# A minibinder across the sheet and helices of an IS4 family transposase

The binder covered a broad surface of its target, a putative IS4 family transposase from Nitrososphaeraceae. One extended binder strand paired with the target's β-sheet, while the binder's helices lay against neighbouring target helices. All structures and binding outcomes here came from computational prediction, and none was measured experimentally.

Target sequence: MKRGYLKIHVAVDIRKKKVVSLEVTSEEVHDGKVMKKLVKGASENNGIKRVLADGAYDSKKNFRYLARKGIEAAIKVRKNSSGKAMGCYPRKLVVLQQLSDFDKWKSSVSYGQRWMAESVFSAIKRMFGEYVMARNYQNMVKEMFLKVSLYNMFAGMKL

Starting binder: QFLKDLSDEQLKRKAQDFKDYMKEFKKAGDELEKEDLSKFPESSFPIFHYSGASSEEYFDHKYFAKVVLKYAYGKSDEEIEELLKKL

Predicted structure:
Amino acid sequence: MKRGYLKIHVAVDIRKKKVVSLEVTSEEVHDGKVMKKLVKGASENNGIKRVLADGAYDSKKNFRYLARKGIEAAIKVRKNSSGKAMGCYPRKLVVLQQLSDFDKWKSSVSYGQRWMAESVFSAIKRMFGEYVMARNYQNMVKEMFLKVSLYNMFAGMKL
Amino acid sequence: QFLKDLSDEQLKRKAQDFKDYMKEFKKAGDELEKEDLSKFPESSFPIFHYSGASSEEYFDHKYFAKVVLKYAYGKSDEEIEELLKKL
């Protein structure tokens, strides 16, 4: 039975099968701040060349942020996007590519690898449960950090 | 389910099931990594977003981790405490 909603955002190192950045928000929080925080967390010990994200992260703010950091934004844009849109040239380029030939764009950025990263989150759910038990936001956040920390511990252990 | 209501035999079985799952997950990932990641650009990080729901179902994550470490990975109480301090 559902009690409330969280947005759980993870950046994943799919080679190591580890979560490298975690942000937990209520569903009302704009994704703009989440992208910056996720990228900062993931980049502390690594260079980042490309971020793959679904349409929940499609915003001018996110595209501008990634462009400023020299990171390729492999973000799926909304189907109603216009190639005539103003105010964000990096986003306009991605919109034109996806509207022109989505499958070609998808292949060019290896967008299919995003599905492989979902396997890490599926493993967390399989191992530690799909839902959070906590009833208030602070405790929900603590619970998710604990699940991720435990998952990373076991993912790093030899069999 | 309350893990504390389970017998030692049931806990040992759950711990082994966890380790077996982890083994198969890593094995499947290694096979995918060998084929798919040869084309994946270095320093690329997929972001996954999930709109999850809360539940009243209780699950003691640290207790379960200790059970798994003890019964499936053969760790001593001292080793378990050291590992969990790093979290």

Each step made one or more swaps in the incumbent, the best design up to that point, and was judged against it.

## The strand and its flanking helices

The first step was Pro46Ser/Phe48Glu/Ser51Asp, all in the binder's strand. Pro46 had rested on target Ile14, Arg114 and Ala117, and Phe48 on Glu118 and Phe121, while Ser51 made little contact. Predicted affinity was higher, and the variant became the incumbent. Ser46 hydrogen-bonded to the backbone of target Arg114, and Glu48 formed a salt bridge with its side chain. These polar links may have outweighed the acidity of nearby Asp54 and Glu118, though no swap was isolated.

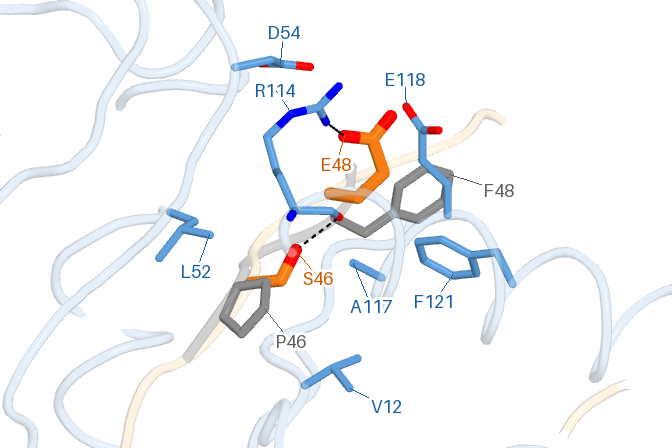
Phe48Glu and Pro46Ser near target Arg114, Ala117 and Glu118, with old side chains gray, new ones orange and target residues blue. In every panel, a dashed line is a polar contact in that particular model; the description keeps to bonds found in a majority of the models.

Ser44Ala/Glu48Tyr/Glu57Trp followed. Ser44 had paired through its backbone with target Ile14, Glu48 held the salt bridge, and Glu57 grazed target Met133. The combination was expected to reduce affinity. Tyr48 traded the bridge for packing on target Val10 and Phe121, and Trp57 found no new partner. The lost charge pair was one possible cost, but the other swaps could equally have been responsible.

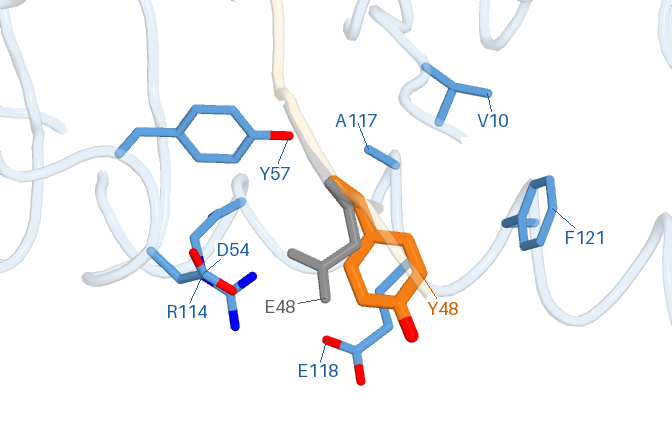
Glu48Tyr among target Val10, Arg114, Glu118 and Phe121.

In Met22Leu/Tyr58Ala/His61Ala, the first-helix methionine had touched target Met127 and Ala155, the loop tyrosine Met133, and the second-helix histidine Phe128, Glu143, Leu146 and Lys147. This design came out ahead in the prediction and took over as the incumbent. Leu22 reached target Phe154, Ala58 lay against Tyr131, Val132 and Met133, and Ala61 kept Phe128 and Lys147. Smaller side chains perhaps let the binder settle closer, as binder Phe59 now also met target Gly129.

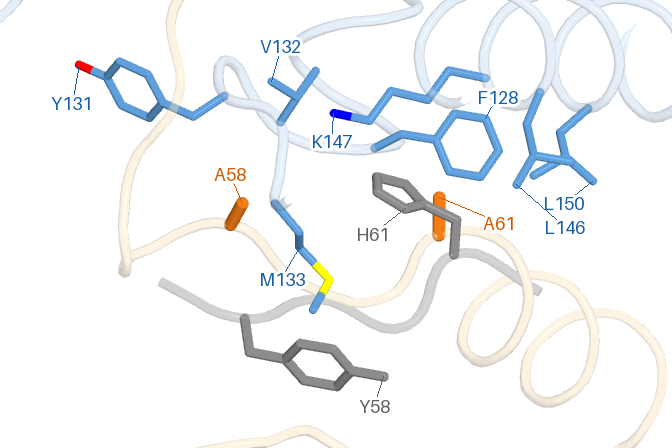
His61Ala and Tyr58Ala beside target Phe128, Tyr131, Met133 and Lys147.

Next came Leu22Phe/Lys26Arg/Phe40Met. Leu22 had sat on target Met127 and Phe154, Lys26 had bonded to the backbone of Ala155 and Met157, and Phe40 had covered a patch including Ile14, Arg50 and Leu52. The swaps were predicted to weaken binding. Phe22 gained contacts, but Arg26 lost target Ala155 and Met40 left Ile14 and Arg50. The larger ring at 22 may have fitted poorly, although the cause was not separable.

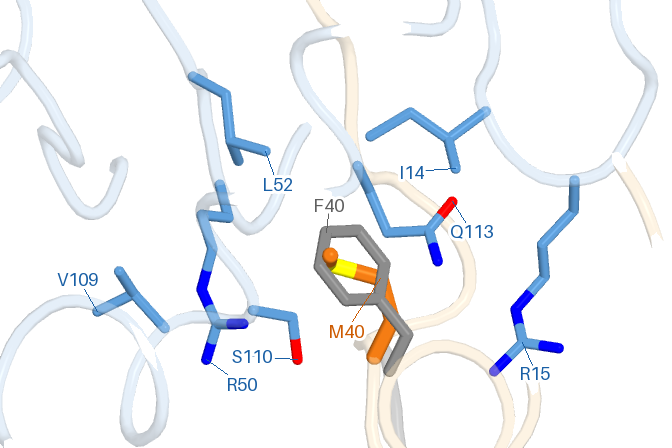
Phe40Met near target Ile14, Arg50, Leu52 and Gln113.

## The helical face and the loop before the strand

Leu87Phe changed the binder's C-terminal residue, which had lain on target Ser149, Leu150 and Met153. Its predicted affinity was lower. The ring added target Leu146, yet binder Tyr21 and Leu22 lost Met127, and binder Phe18 lost target Phe128. Extra bulk at the terminus may have disturbed the seating of the first helix.

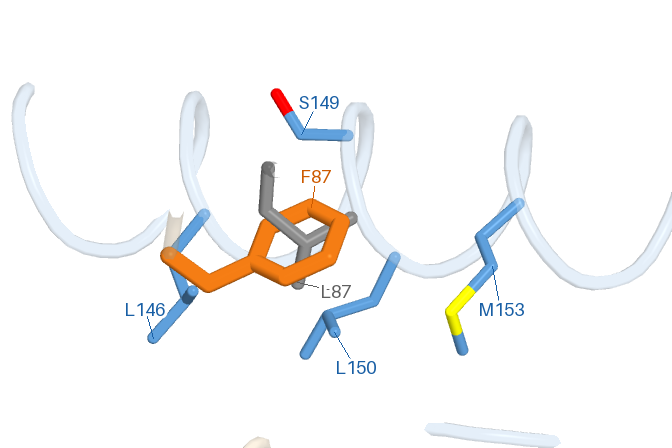
Leu87Phe against target Leu146, Ser149, Leu150 and Met153, with the old binder laid onto the new pose.

Phe40Ser replaced the loop ring that had spanned target Ile14, Arg50, Leu52, Ser110 and Gln113. Predicted affinity was about the same, and the incumbent stayed. Ser40 gave up that packing, kept a backbone bond to target Arg15 and hydrogen-bonded to Gln113. This partly polar patch apparently accepted a small hydroxyl as readily as an aromatic ring.

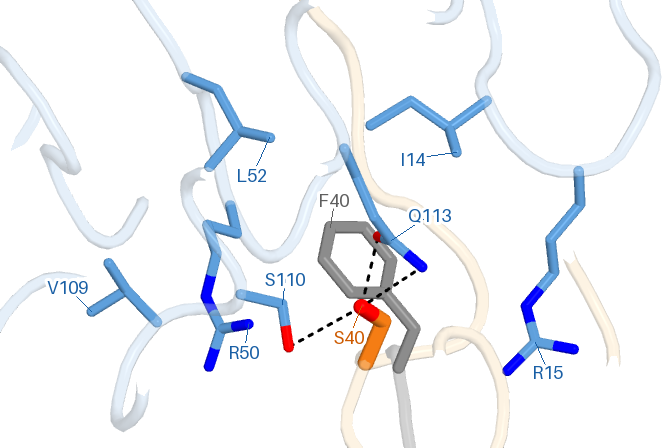
Phe40Ser near target Arg15, Leu52, Ser110 and Gln113.

Phe25Leu altered a first-helix residue that had nestled among target Ser119, Val120, Ala123 and Tyr151. The variant came out far behind in the prediction. Leu25 retained only Ser119, the binder shifted, and its first helix lost contact with target Met127 and Phe128. Leucine, although hydrophobic, probably lacked the reach and flat surface needed to anchor the helix here.

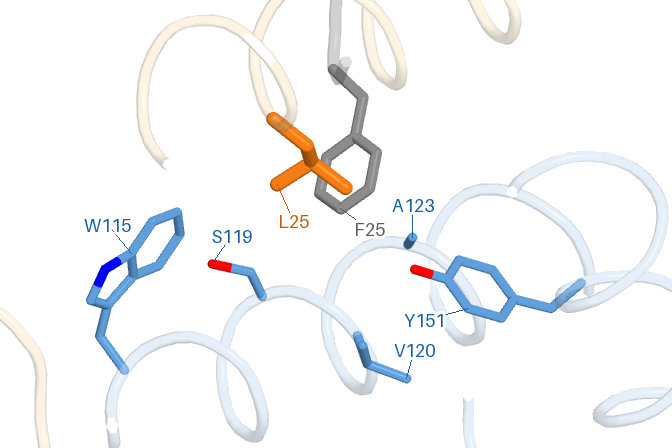
Phe25Leu among target Ser119, Val120, Ala123 and Tyr151.

Phe40Thr/Ser44Leu/Glu48Tyr involved the loop ring over target Leu52, the serine paired with Ile14, and the glutamate bridging to Arg114. The prediction left it roughly level with the incumbent, which was retained. Thr40 bonded to target Ser110, while Leu44 covered much of the ring's former patch. Tyr48 again exchanged the salt bridge for packing, so the bridge was either dispensable or compensated by the new contacts.

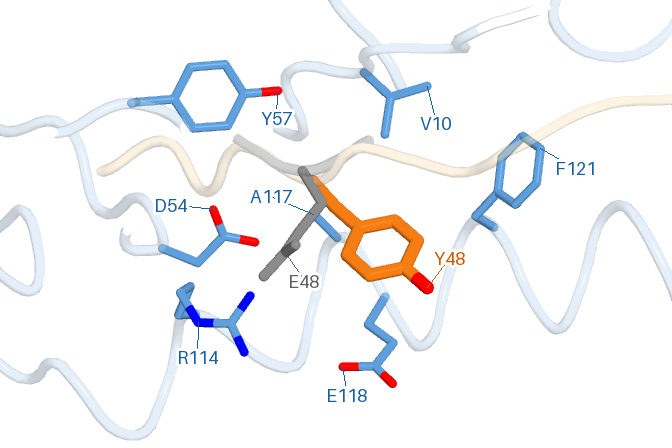
Glu48Tyr beside target Arg114, Ala117, Glu118 and Phe121.

Tyr73Ala trimmed a second-helix side chain that had leaned on target Phe154 and Met157. The swap was expected to hurt binding. Ala73 only brushed target Leu159, suggesting that the ring had usefully covered the hydrophobic end of this target helix.

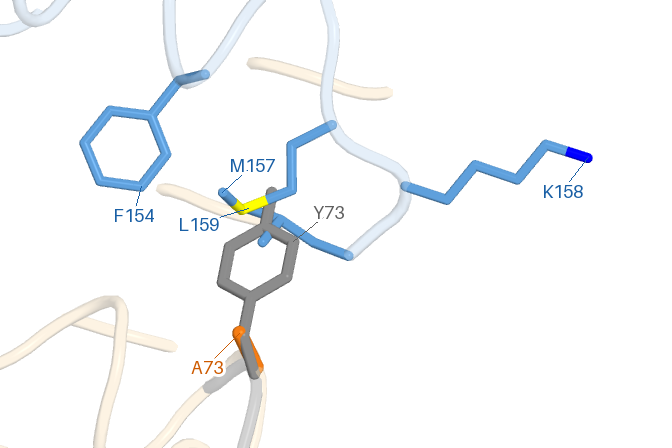
Tyr73Ala near target Phe154, Met157 and Leu159.

The following step was Leu37Ile/Ala65Leu/Leu87Met. Leu37 had made a backbone bond to target Arg15, Ala65 had faced Leu150 and Phe154, and Leu87 had met Ser149, Leu150 and Met153. Predicted affinity was much lower, and no reliable binding arrangement emerged. Crowding at position 65 was plausible, but there were no trustworthy contacts to support that explanation.

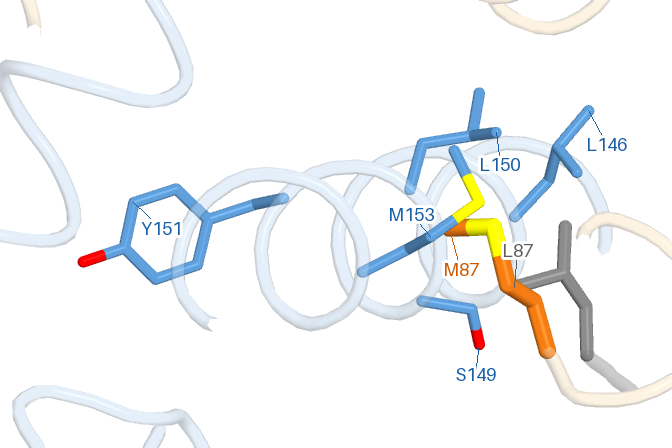
Leu87Met near target Ser149, Leu150 and Met153, with the variant laid onto the earlier design's pose.

## Aromatic sites along the sheet and helices

In Pro41Glu/Phe45Tyr/Phe59Tyr, the proline had touched target Arg50, Phe45 had occupied a site lined by Val12, Val20, Ala42 and Ile48, and Phe59 had rested on Phe128 and Gly129. The set was predicted to weaken binding. Tyr45 preserved its contacts, but Glu41 left Arg50, and Tyr59 moved toward target Met127, which binder Tyr21 and Leu22 lost. The two loop swaps therefore seemed the likelier cause.

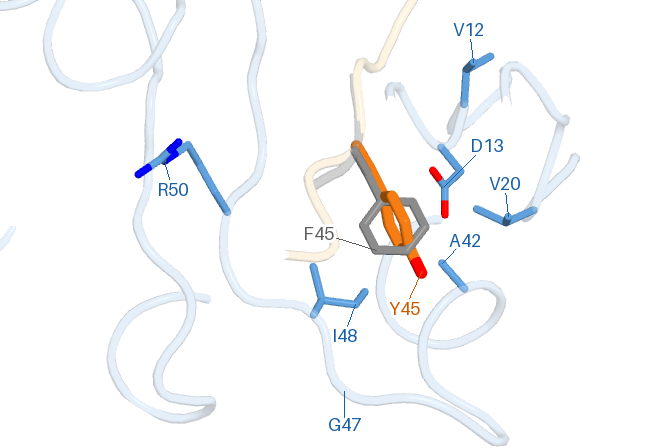
Phe45Tyr among target Val12, Asp13, Val20, Ala42 and Ile48.

Phe18Tyr/Gly29Ala/Phe59Met came next. Phe18 had lain on target Met127, Phe128 and Phe154, Gly29 had scarcely reached Lys17, and Phe59 had covered Phe128 and Gly129. This variant fell behind in the prediction. Ala29 met Lys17, but Tyr18 kept only Met127, Met59 kept only Phe128, and binder Phe25 lost target Tyr151. A hydroxyl at 18 may have suited this hydrophobic cluster poorly.

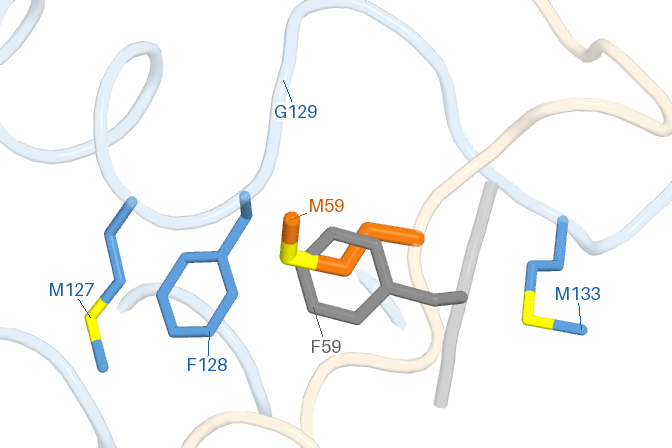
Phe59Met beside target Met127, Phe128, Gly129 and Met133.

Tyr21Trp/Phe45Trp/Ala65Ile enlarged three residues. Tyr21 had touched target Ala123, Arg126 and Met127, Phe45 the site around Val20, and Ala65 the side chains of Leu150 and Phe154. Together they were expected to reduce affinity sharply. Trp21 kept its partners, and Trp45 reached target Ala11 and Val39 while losing Val12. Ile65 met target Phe128, which binder Phe18 lost. Overfilling seemed likely, and both designs with a larger residue at 65 fared very poorly, though neither isolated it.

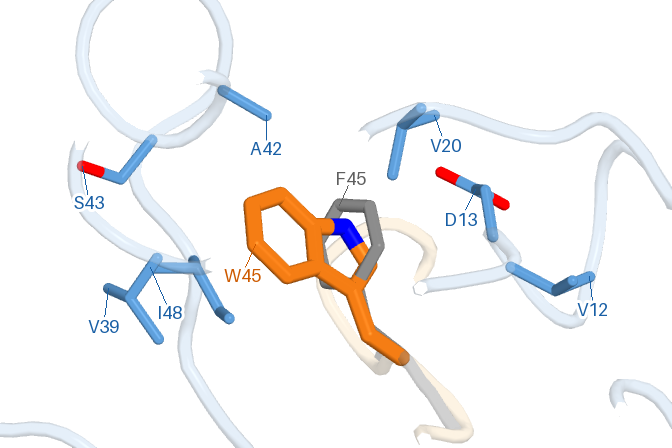
Phe45Trp among target Val12, Val20, Val39, Ala42 and Ile48.

With Lys26Met/Phe45Tyr/Leu84Ile, the old lysine had bonded to the backbone of target Ala155 and Met157, Phe45 had filled its site by Val20, and Leu84 had skimmed Leu150 and Met153. Predicted binding was essentially unchanged, so the incumbent stood. Met26 replaced hydrogen bonds with packing on target Lys17 and Ala155, Tyr45 kept the same neighbours, and Ile84 remained peripheral. Each swap appeared tolerable, unless their effects cancelled.

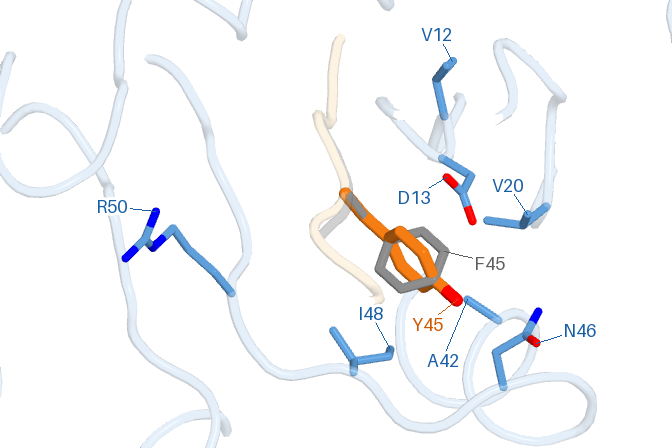
Phe45Tyr near target Val12, Val20, Ala42 and Ile48.

Tyr50Phe removed a hydroxyl from the binder's strand. Tyr50 had packed on target Val10, Glu118 and Phe121 and hydrogen-bonded to the backbone of Ala117 and Glu118. The swap was expected to enhance affinity, and it was carried forward. Phe50 kept the packing and the backbone pairing with target Ile8. The hydroxyl's bonds may not have repaid the cost of burying a polar group.

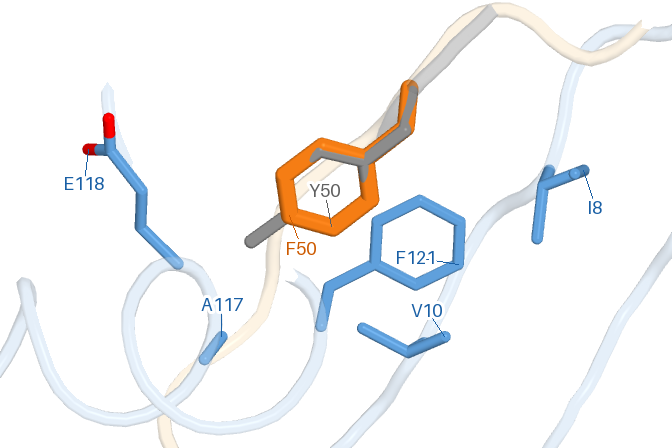
Tyr50Phe among target Ile8, Val10, Ala117, Glu118 and Phe121.

## The interface as a whole

The best design combined Pro46Ser/Phe48Glu/Ser51Asp, Met22Leu/Tyr58Ala/His61Ala and Tyr50Phe. Its predicted affinity was far higher than that of the starting binder, and its interface was modelled with confidence.

Final binder: QFLKDLSDEQLKRKAQDFKDYLKEFKKAGDELEKEDLSKFPESSFSIEHFDGASSEEAFDAKYFAKVVLKYAYGKSDEEIEELLKKL

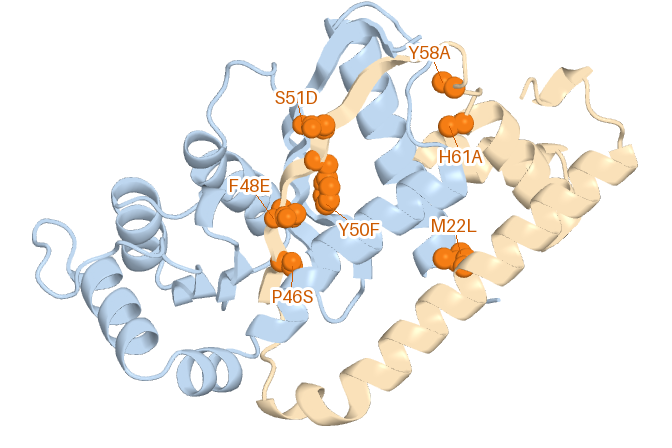
The whole final complex, with the target pale blue, the binder pale orange and side chains that differ from the start as orange spheres.

The predictions favored a binder strand paired with the target's sheet, carrying phenylalanine or tyrosine at 45 and phenylalanine at 50. Ser46 and Glu48 beside target Arg114 were favored as part of a group, although the salt bridge was not shown to be essential. Position 40 also accepted a small polar residue.

On the helical face, single swaps supported Phe25 against target Val120 and Tyr151, Tyr73 against Phe154 and Met157, and Leu87 against Leu150. Combined swaps pointed less firmly to phenylalanine at 18 and 59, leucine at 22, and alanine at 58, 61 and 65. The predictions argued against shrinking the rings at 25 or 73, placing a ring at 87, and adding bulk that could pull the binder's first helix away from target Met127 and Phe128.